Q: The target is a SnoaL-like protein from Pseudonocardiaceae: MVDPTRERPSASEVSDRIALRELVDSYAHVLDNRLQKQFGTLFCAEGRLVVPHPAGGDRPKLVFDGGDGWARAFALLAPFTATVHFVGNHLVSISGDDATGETYCLAHELYDHDGAGRMSVRCVRYTDTYLRVADKWFFHTRELTTAWISDQALIPSRPVPFRSV

The starting binder is a nanobody: QVQLVESGGGLVQVGGSLRLSCVVSGSIPSFLAIGWYRQAPGKRREMVADIIIGDIISYAGSVKGRFTISRDNAKKTSYLQMNNVKPEDTGVYYCRLDGPLVYWGQGTQVTVSS

A model of the two together, with the target as the first chain:
């Protein structure tokens, strides 16, 4: 996927890599600040989001796309009082107006259980394809795979959701 | 605490109908998925039907066209309408709720007799 022996990237490739990293960060920002109306704008017209089934097991992954699909995908955040999607290890391969990549995410998901706060940390791998349309990069397909989940008690504190200006 | 209580089980004749209810109580703010599973004696528990948030509904092949899952959010209740029941539908039916955690009800017996 990524060629570690590659030499210095061109100026246009540097610009693309910055834009693609910002797109990945914007996905996390949109989720964590509950910016539902902006969610679908991160995807191109044929864009798809592919996520593990909430019931787990051998159930097929869910696919969300256009129209009401983005709102339905966003509803998966409903059980959590707050989230922080901490993303990193963004590796991308760019070819013209197409790109592919991977991103790691530690999804911190807060919820109430029997009057006490708890936090799950979901280790997620994003496998992404991207498309540049009219000089702007979009997700084409984003597929989530959950590697593991840990769960722990949360010391009581005032929720501090991330908000956009 | 979240609790799930199933009701509506019992005896039903082959070809008949029965409606199961699952009432969810406690302080969970919403569901990711709510579903019905069943277990016949000596067999593994199997999925029958579920509703994922956003109203995505799935059925096991063996019940498709005969069973209908629905929910009433105001009553925090899920229903399984069982029509044209067959002997192989006999078993204990469990409600399952998927949120951040997984919750199971205690089950309700359905027995199909001729």
């Amino acid at each position: 996927m990524v060629d570690p022996t590659r030499e210095r990237p061109s100026a246009s490739e540097v610009s693309d890599r910055i834009a693609l990293r910002e797109l990945v960060d914007s996905y996390a920002h949109v989720l964590d600040n509950r910016l539902q109306k902006q969610f679908g704008t991160l995807f191109c017209a044929e864009g798809r989001l592919v996520v593990p089934h909430p019931a787990g097991g051998d159930r097929p992954k869910l696919v969300f796309d256009g129209g009401d699909g983005w709102a339905r995908a966003f509803a998966l955040l409903a059980p959590f009082t707050a989230t922080v999607h901490f993303v990193g290890n963004h590796l991308v391969s760019i070819s013209g107006d197409d790109a592919t990549g991977e991103t790691y995410c530690l999804a911190h998901e807060l919820y109430d259980h029997d009057g006490a706060g708890r936090m799950s940390v979901r280790c997620v791998r994003y496998t992404d394809t991207y498309l540049r349309v009219a000089d702007k990069w979009f997700f084409h397909t984003r597929e989530l795979t959950t590697a593991w989940i840990s769960d722990q008690a949360l010391i009581p504190s005032r929720p501090v959701p991330f908000r956009s200006v | 605490q979240v609790q799930l209580v199933e009701s509506g089980g019992g005896l039903v004749q082959v070809g008949g109908s029965l409606r199961l209810s699952c009432v969810v109580s406690g302080s969970i703010p919403s569901f990711l998925a709510i579903g019905w599973y069943r277990q016949a004696p000596g067999k593994r528990r199997e999925m029958v039907a579920d509703i994922i948030i956003g109203d995505i509904i799935s059925y096991a092949g063996s019940v498709k066209g005969r069973f209908t899952i629905s929910r009433d959010n105001a009553k925090k209740t899920s229903y399984l309408q069982m029509n044209n029941v067959k002997p192989e539908d006999t078993g204990v039916y469990y409600c399952r709720l998927d949120g951040p955690l997984v919750y199971w009800g205690q089950g309700t017996q359905v027995t199909v007799s001729s």

Where do they meet?

A: The nanobody covers target loop residues His53, Pro54, Ala55, Arg59, Pro79 and Phe80, a helix carrying Leu76, and strand residues Tyr111 and His113. Numbering is sequential along each chain, without an antibody scheme. All structures and effects on binding here are computed, and none has been tested experimentally.

Q: What happens with isoleucine in place of the binder's Leu32 and phenylalanine in place of Ile56?

A: Leu32, in CDR1, rests against target Pro54, Leu76 and Pro79, while Ile56, in CDR2, grazes target Phe64 and Arg72. This variant is predicted to bind far worse. It has no reliable placement on the target, and neither substitution can be blamed alone.

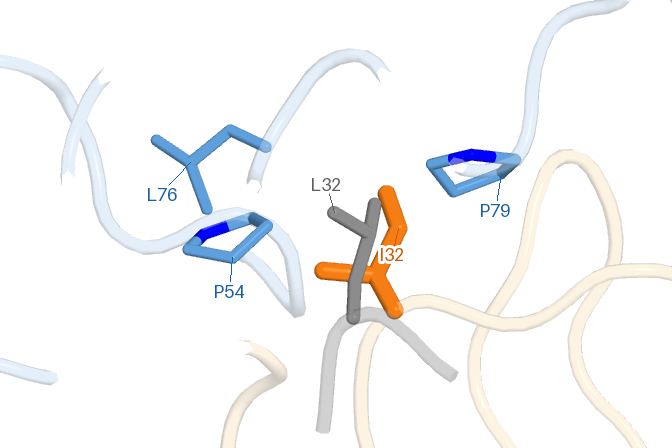
Isoleucine in place of Leu32, near Pro54, Leu76 and Pro79, with the old side chain gray, the new one orange and target residues blue. These views use one predicted model apiece and draw its polar contacts as dashes; the text follows the consensus of the predictions, so the two can differ.

Q: And aspartate in place of Leu32?

A: With that same nonpolar contact altered, computed binding goes down sharply. No convincing complex emerges, probably because burying a charge among leucine and prolines is costly.

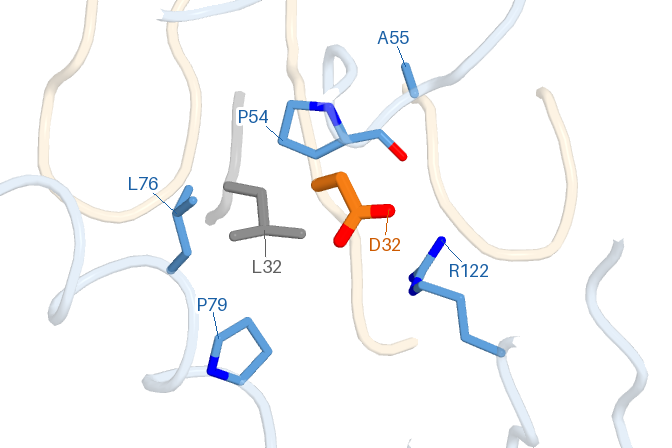
Aspartate in place of Leu32, near target Pro54, Leu76 and Pro79.

Q: What about glycine in place of Pro100?

A: Pro100, in CDR3, lies against target Pro79, Phe80 and Tyr111. The modelled interaction gets much weaker, leaving the binding position uncertain. Glycine likely strips away nonpolar contact and loosens the loop.

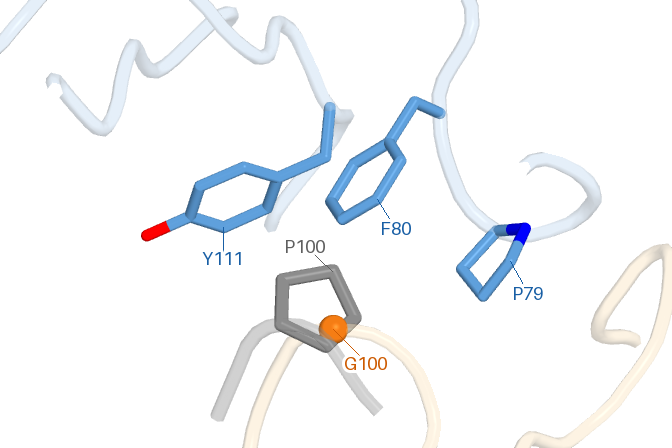
Glycine in place of Pro100, near target Pro79, Phe80 and Tyr111.

Q: Leucine in place of Ala33?

A: Ala33, in CDR1, only brushes target Pro54. The modelled interface improves, and this variant becomes the parent, the design that further substitutions build on. Leu33 reaches target Ala55, plausibly filling spare room. Binder Ser30 also meets target Ala78, although binder Arg96 and Tyr103 lose hydrogen bonds and Asp98 loses its contact.

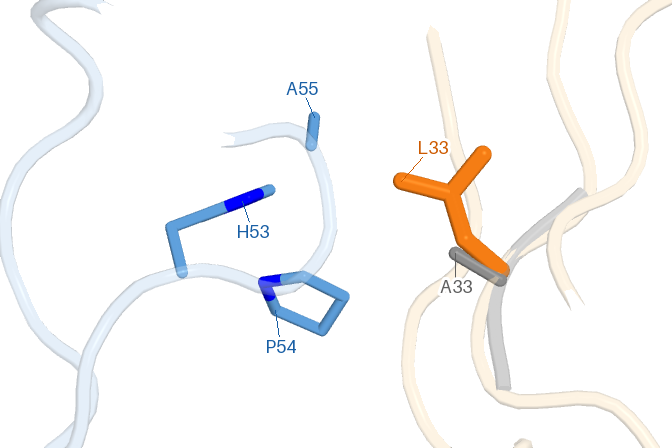
Leucine in place of Ala33, near target His53, Pro54 and Ala55.

Q: How does valine in place of Leu32 fare?

A: Leu32 still sits against target Pro54, Leu76 and Pro79. Computed binding is about unchanged, so the parent stays. Valine keeps those contacts, suggesting that a smaller nonpolar group suffices.

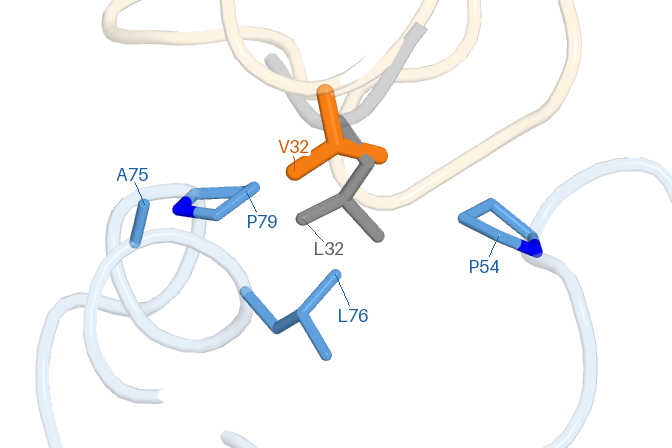
Valine in place of Leu32, near target Pro54, Leu76 and Pro79.

Q: Isoleucine in place of Leu32, with arginine in place of Ser58?

A: Leu32 occupies its nonpolar patch, and Ser58, in CDR2, skims target Arg59. The result is a far poorer predicted binder, with no dependable bound arrangement. The arginines may repel, or isoleucine's shape may fit badly, since both variants containing it at 32 fare poorly. Neither isolates it.

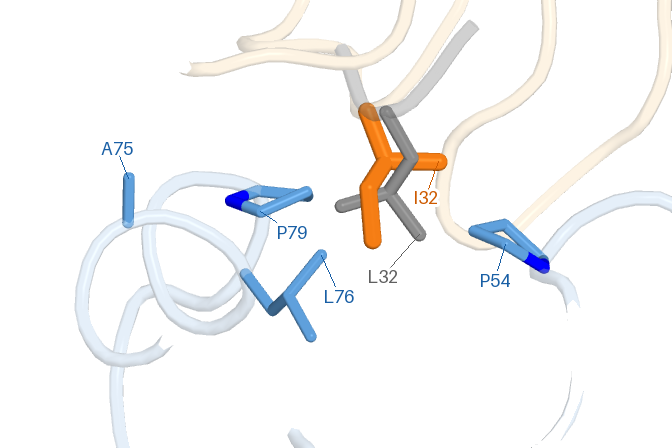
Isoleucine in place of Leu32, near target Pro54, Ala75, Leu76 and Pro79.

Q: Tyrosine in place of Ile53, with leucine in place of Ile56?

A: In CDR2, Ile53 leans on target Phe64 and Leu76, while Ile56 has no consistent partner. The modelled interface deteriorates. Tyr53 meets target Ala75 instead, Leu56 makes only glancing contacts, and binder Leu33 leaves target Ala55. The ring may be too bulky, though the two effects cannot be separated.

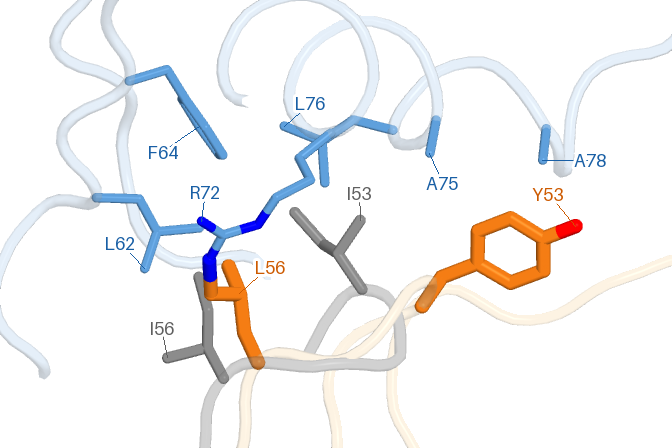
Tyrosine in place of Ile53 and leucine in place of Ile56, near target Phe64, Arg72, Ala75 and Leu76.

Q: What does serine in place of Phe31 do?

A: Phe31, in CDR1, makes no lasting target contact. The variant is predicted to bind about as well and is not kept. Binder Met47 gains contact with target Arg59, but Ser31 stays unengaged, so this side chain probably matters little.

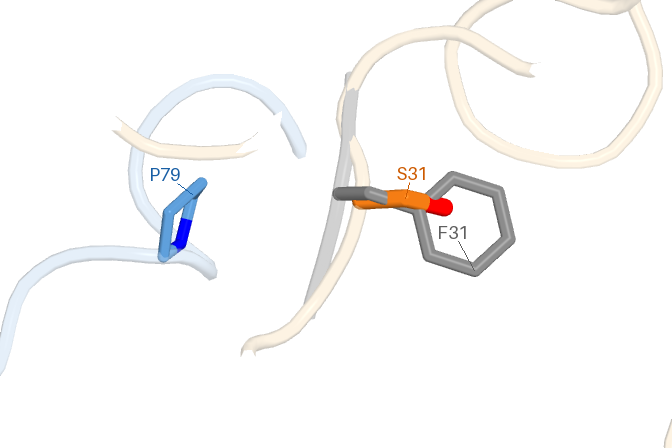
Serine in place of Phe31, shown with target Pro79.

Q: Glutamate in place of Asp50, plus histidine in place of Pro100?

A: Asp50, in CDR2, forms a salt bridge with target Arg59, and Pro100 touches target Pro79, Phe80 and Tyr111. The modelled interaction gets weaker. Glu50 keeps the bridge and adds a hydrogen bond to target His53, but His100 misses Pro79, and binder Leu33 and Leu101 lose contacts. Lost packing may outweigh the polar gains.

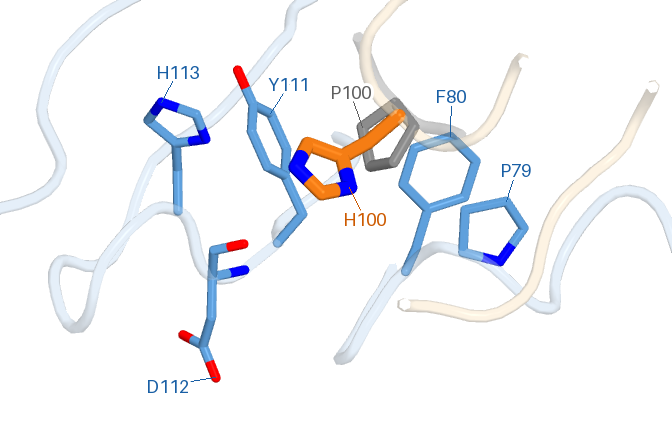
Histidine in place of Pro100, near target Pro79, Phe80 and Tyr111.

Q: Isoleucine in place of Leu33, with glycine in place of Asp50?

A: Leu33 touches target Ala55, and Asp50 pairs with target Arg59. Computed binding goes down steeply. Ile33 contacts both Pro54 and Ala55 on the target, whereas Gly50 holds nothing. The missing salt bridge is the likelier cause, though it is not isolated.

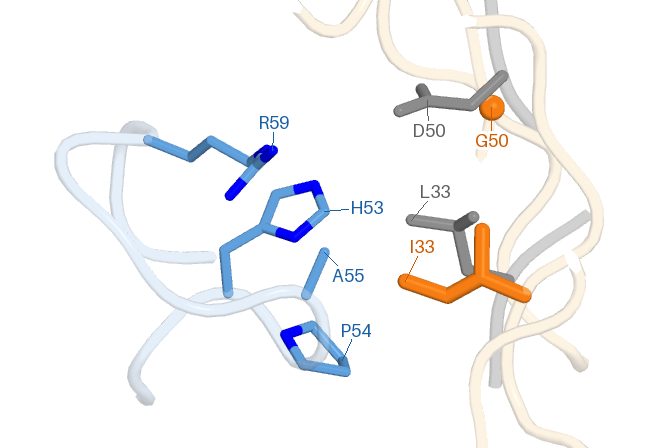
Isoleucine in place of Leu33 and glycine in place of Asp50, near target Pro54, Ala55 and Arg59.

Q: What about valine in place of Ile52 and arginine in place of Leu101?

A: Ile52, in CDR2, contacts target His53 and Pro54, while Leu101, in CDR3, lies on target Tyr111 and His113. This is a better predicted binder, and both substitutions carry forward. Val52 retains Pro54. Arg101 keeps leucine's partners and adds a hydrogen bond to His113, which may offset its closeness to the like-charged target Arg118. Either substitution could supply the gain.

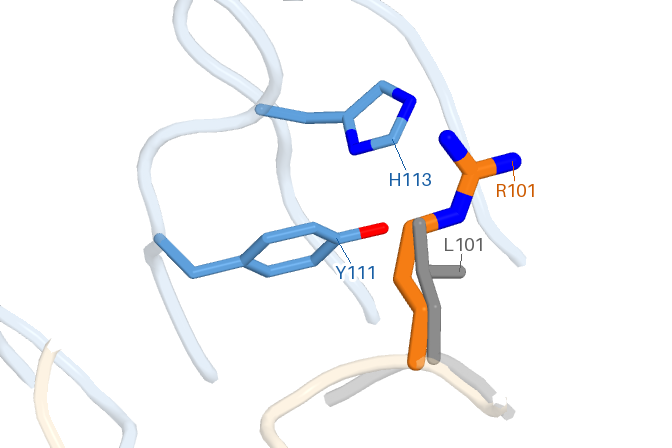
Arginine in place of Leu101, near target Tyr111 and His113.

Q: Tryptophan in place of Arg96?

A: Arg96, in CDR3, rests on target Ala55. The modelled interface deteriorates badly. Trp96 still touches Ala55, and other binder residues gain contacts with target Arg59, so the contacts do not explain the loss.

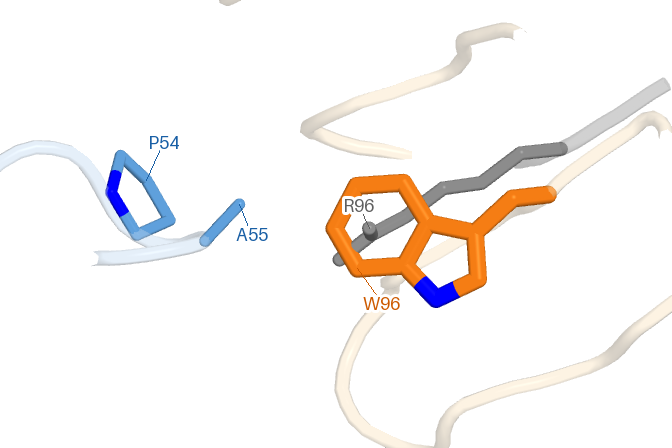
Tryptophan in place of Arg96, near target Pro54 and Ala55.

Q: And alanine in place of both Pro29 and Pro100?

A: Pro29, in CDR1, scarcely reaches target Pro79, while Pro100 sits against it, Phe80 and Tyr111. The modelled interaction holds roughly steady, and the parent stays. Ala100 keeps both aromatic partners, so a small nonpolar side chain may provide what glycine cannot.

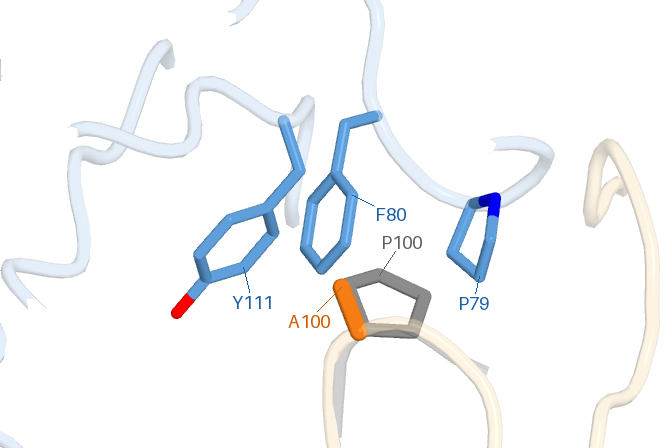
Alanine in place of Pro100, near target Pro79, Phe80 and Tyr111.

Q: What does valine in place of Leu32 do in the current parent?

A: Leu32 again contacts target Pro54, Leu76 and Pro79. This time computed binding goes up, and the variant becomes the parent. Val32 keeps those partners, while binder Met47 gains target Arg59 and binder Ile53 gains target Ala75. Since this substitution is neutral in the earlier parent, Val52 and Arg101 perhaps let the binder settle differently around it.

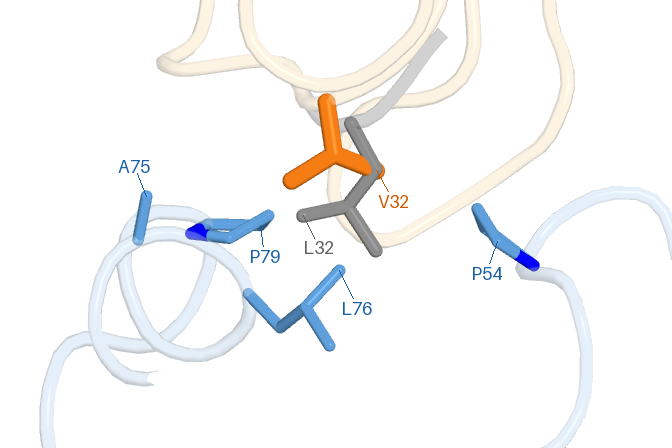
Valine in place of Leu32, near target Pro54, Ala75, Leu76 and Pro79.

Q: Glutamate in place of Leu33?

A: Leu33 lies against target Ala55. The variant is predicted to bind much worse. Glu33 only grazes target Ala55 and Arg59, apparently giving up nonpolar packing without earning a salt bridge.

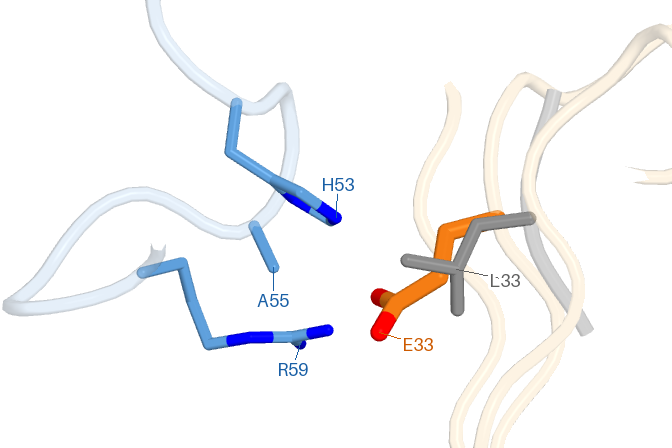
Glutamate in place of Leu33, near target His53, Ala55 and Arg59.

Q: Serine in place of Arg96?

A: Arg96 also contacts target Ala55. The modelled interaction gets far weaker. Ser96 has no stable partner, and a new salt bridge from binder Arg101 to target Asp151 does not compensate. Taken with the tryptophan result, this suggests that arginine's shape or charge matters.

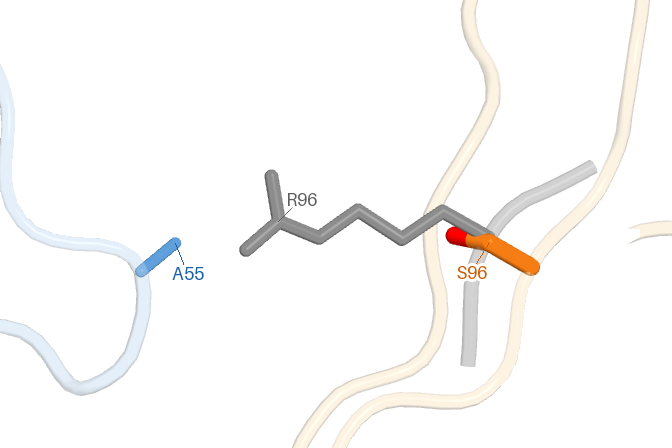
Serine in place of Arg96, shown with target Ala55.

Q: Which design comes out best overall?

A: The one carrying Val32, Leu33, Val52 and Arg101 is predicted to bind far better than the start, with a confidently modelled interface: QVQLVESGGGLVQVGGSLRLSCVVSGSIPSFVLIGWYRQAPGKRREMVADIVIGDIISYAGSVKGRFTISRDNAKKTSYLQMNNVKPEDTGVYYCRLDGPRVYWGQGTQVTVSS

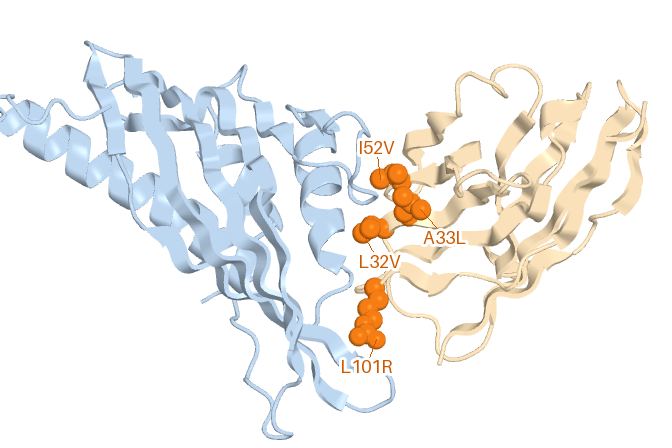
The whole final complex, with the target pale blue, the binder pale orange and side chains that differ from the start as orange spheres.

Q: What does this target want from a binder?

A: The predictions favor nonpolar packing supported by salt bridges. Binder Val32 fits against target Pro54, Leu76 and Pro79. Binder Leu33 and Val52 cover target Ala55 and Pro54, and binder Ile53 lies on target Phe64 and the helix. Binder Asp50 and Asp55 pair with target Arg59 and Arg72, though Asp55 is never varied.

In CDR3, they favor arginine at 96, proline or perhaps alanine at 100, and a side chain at 101 that packs against target Tyr111 and His113, possibly helped by hydrogen bonds.

They disfavor acidic residues at 32 or 33, glycine at 100, and tryptophan or serine at 96. Glycine at 50, isoleucine at 32 and tyrosine at 53 also look risky, although each appears only alongside another substitution.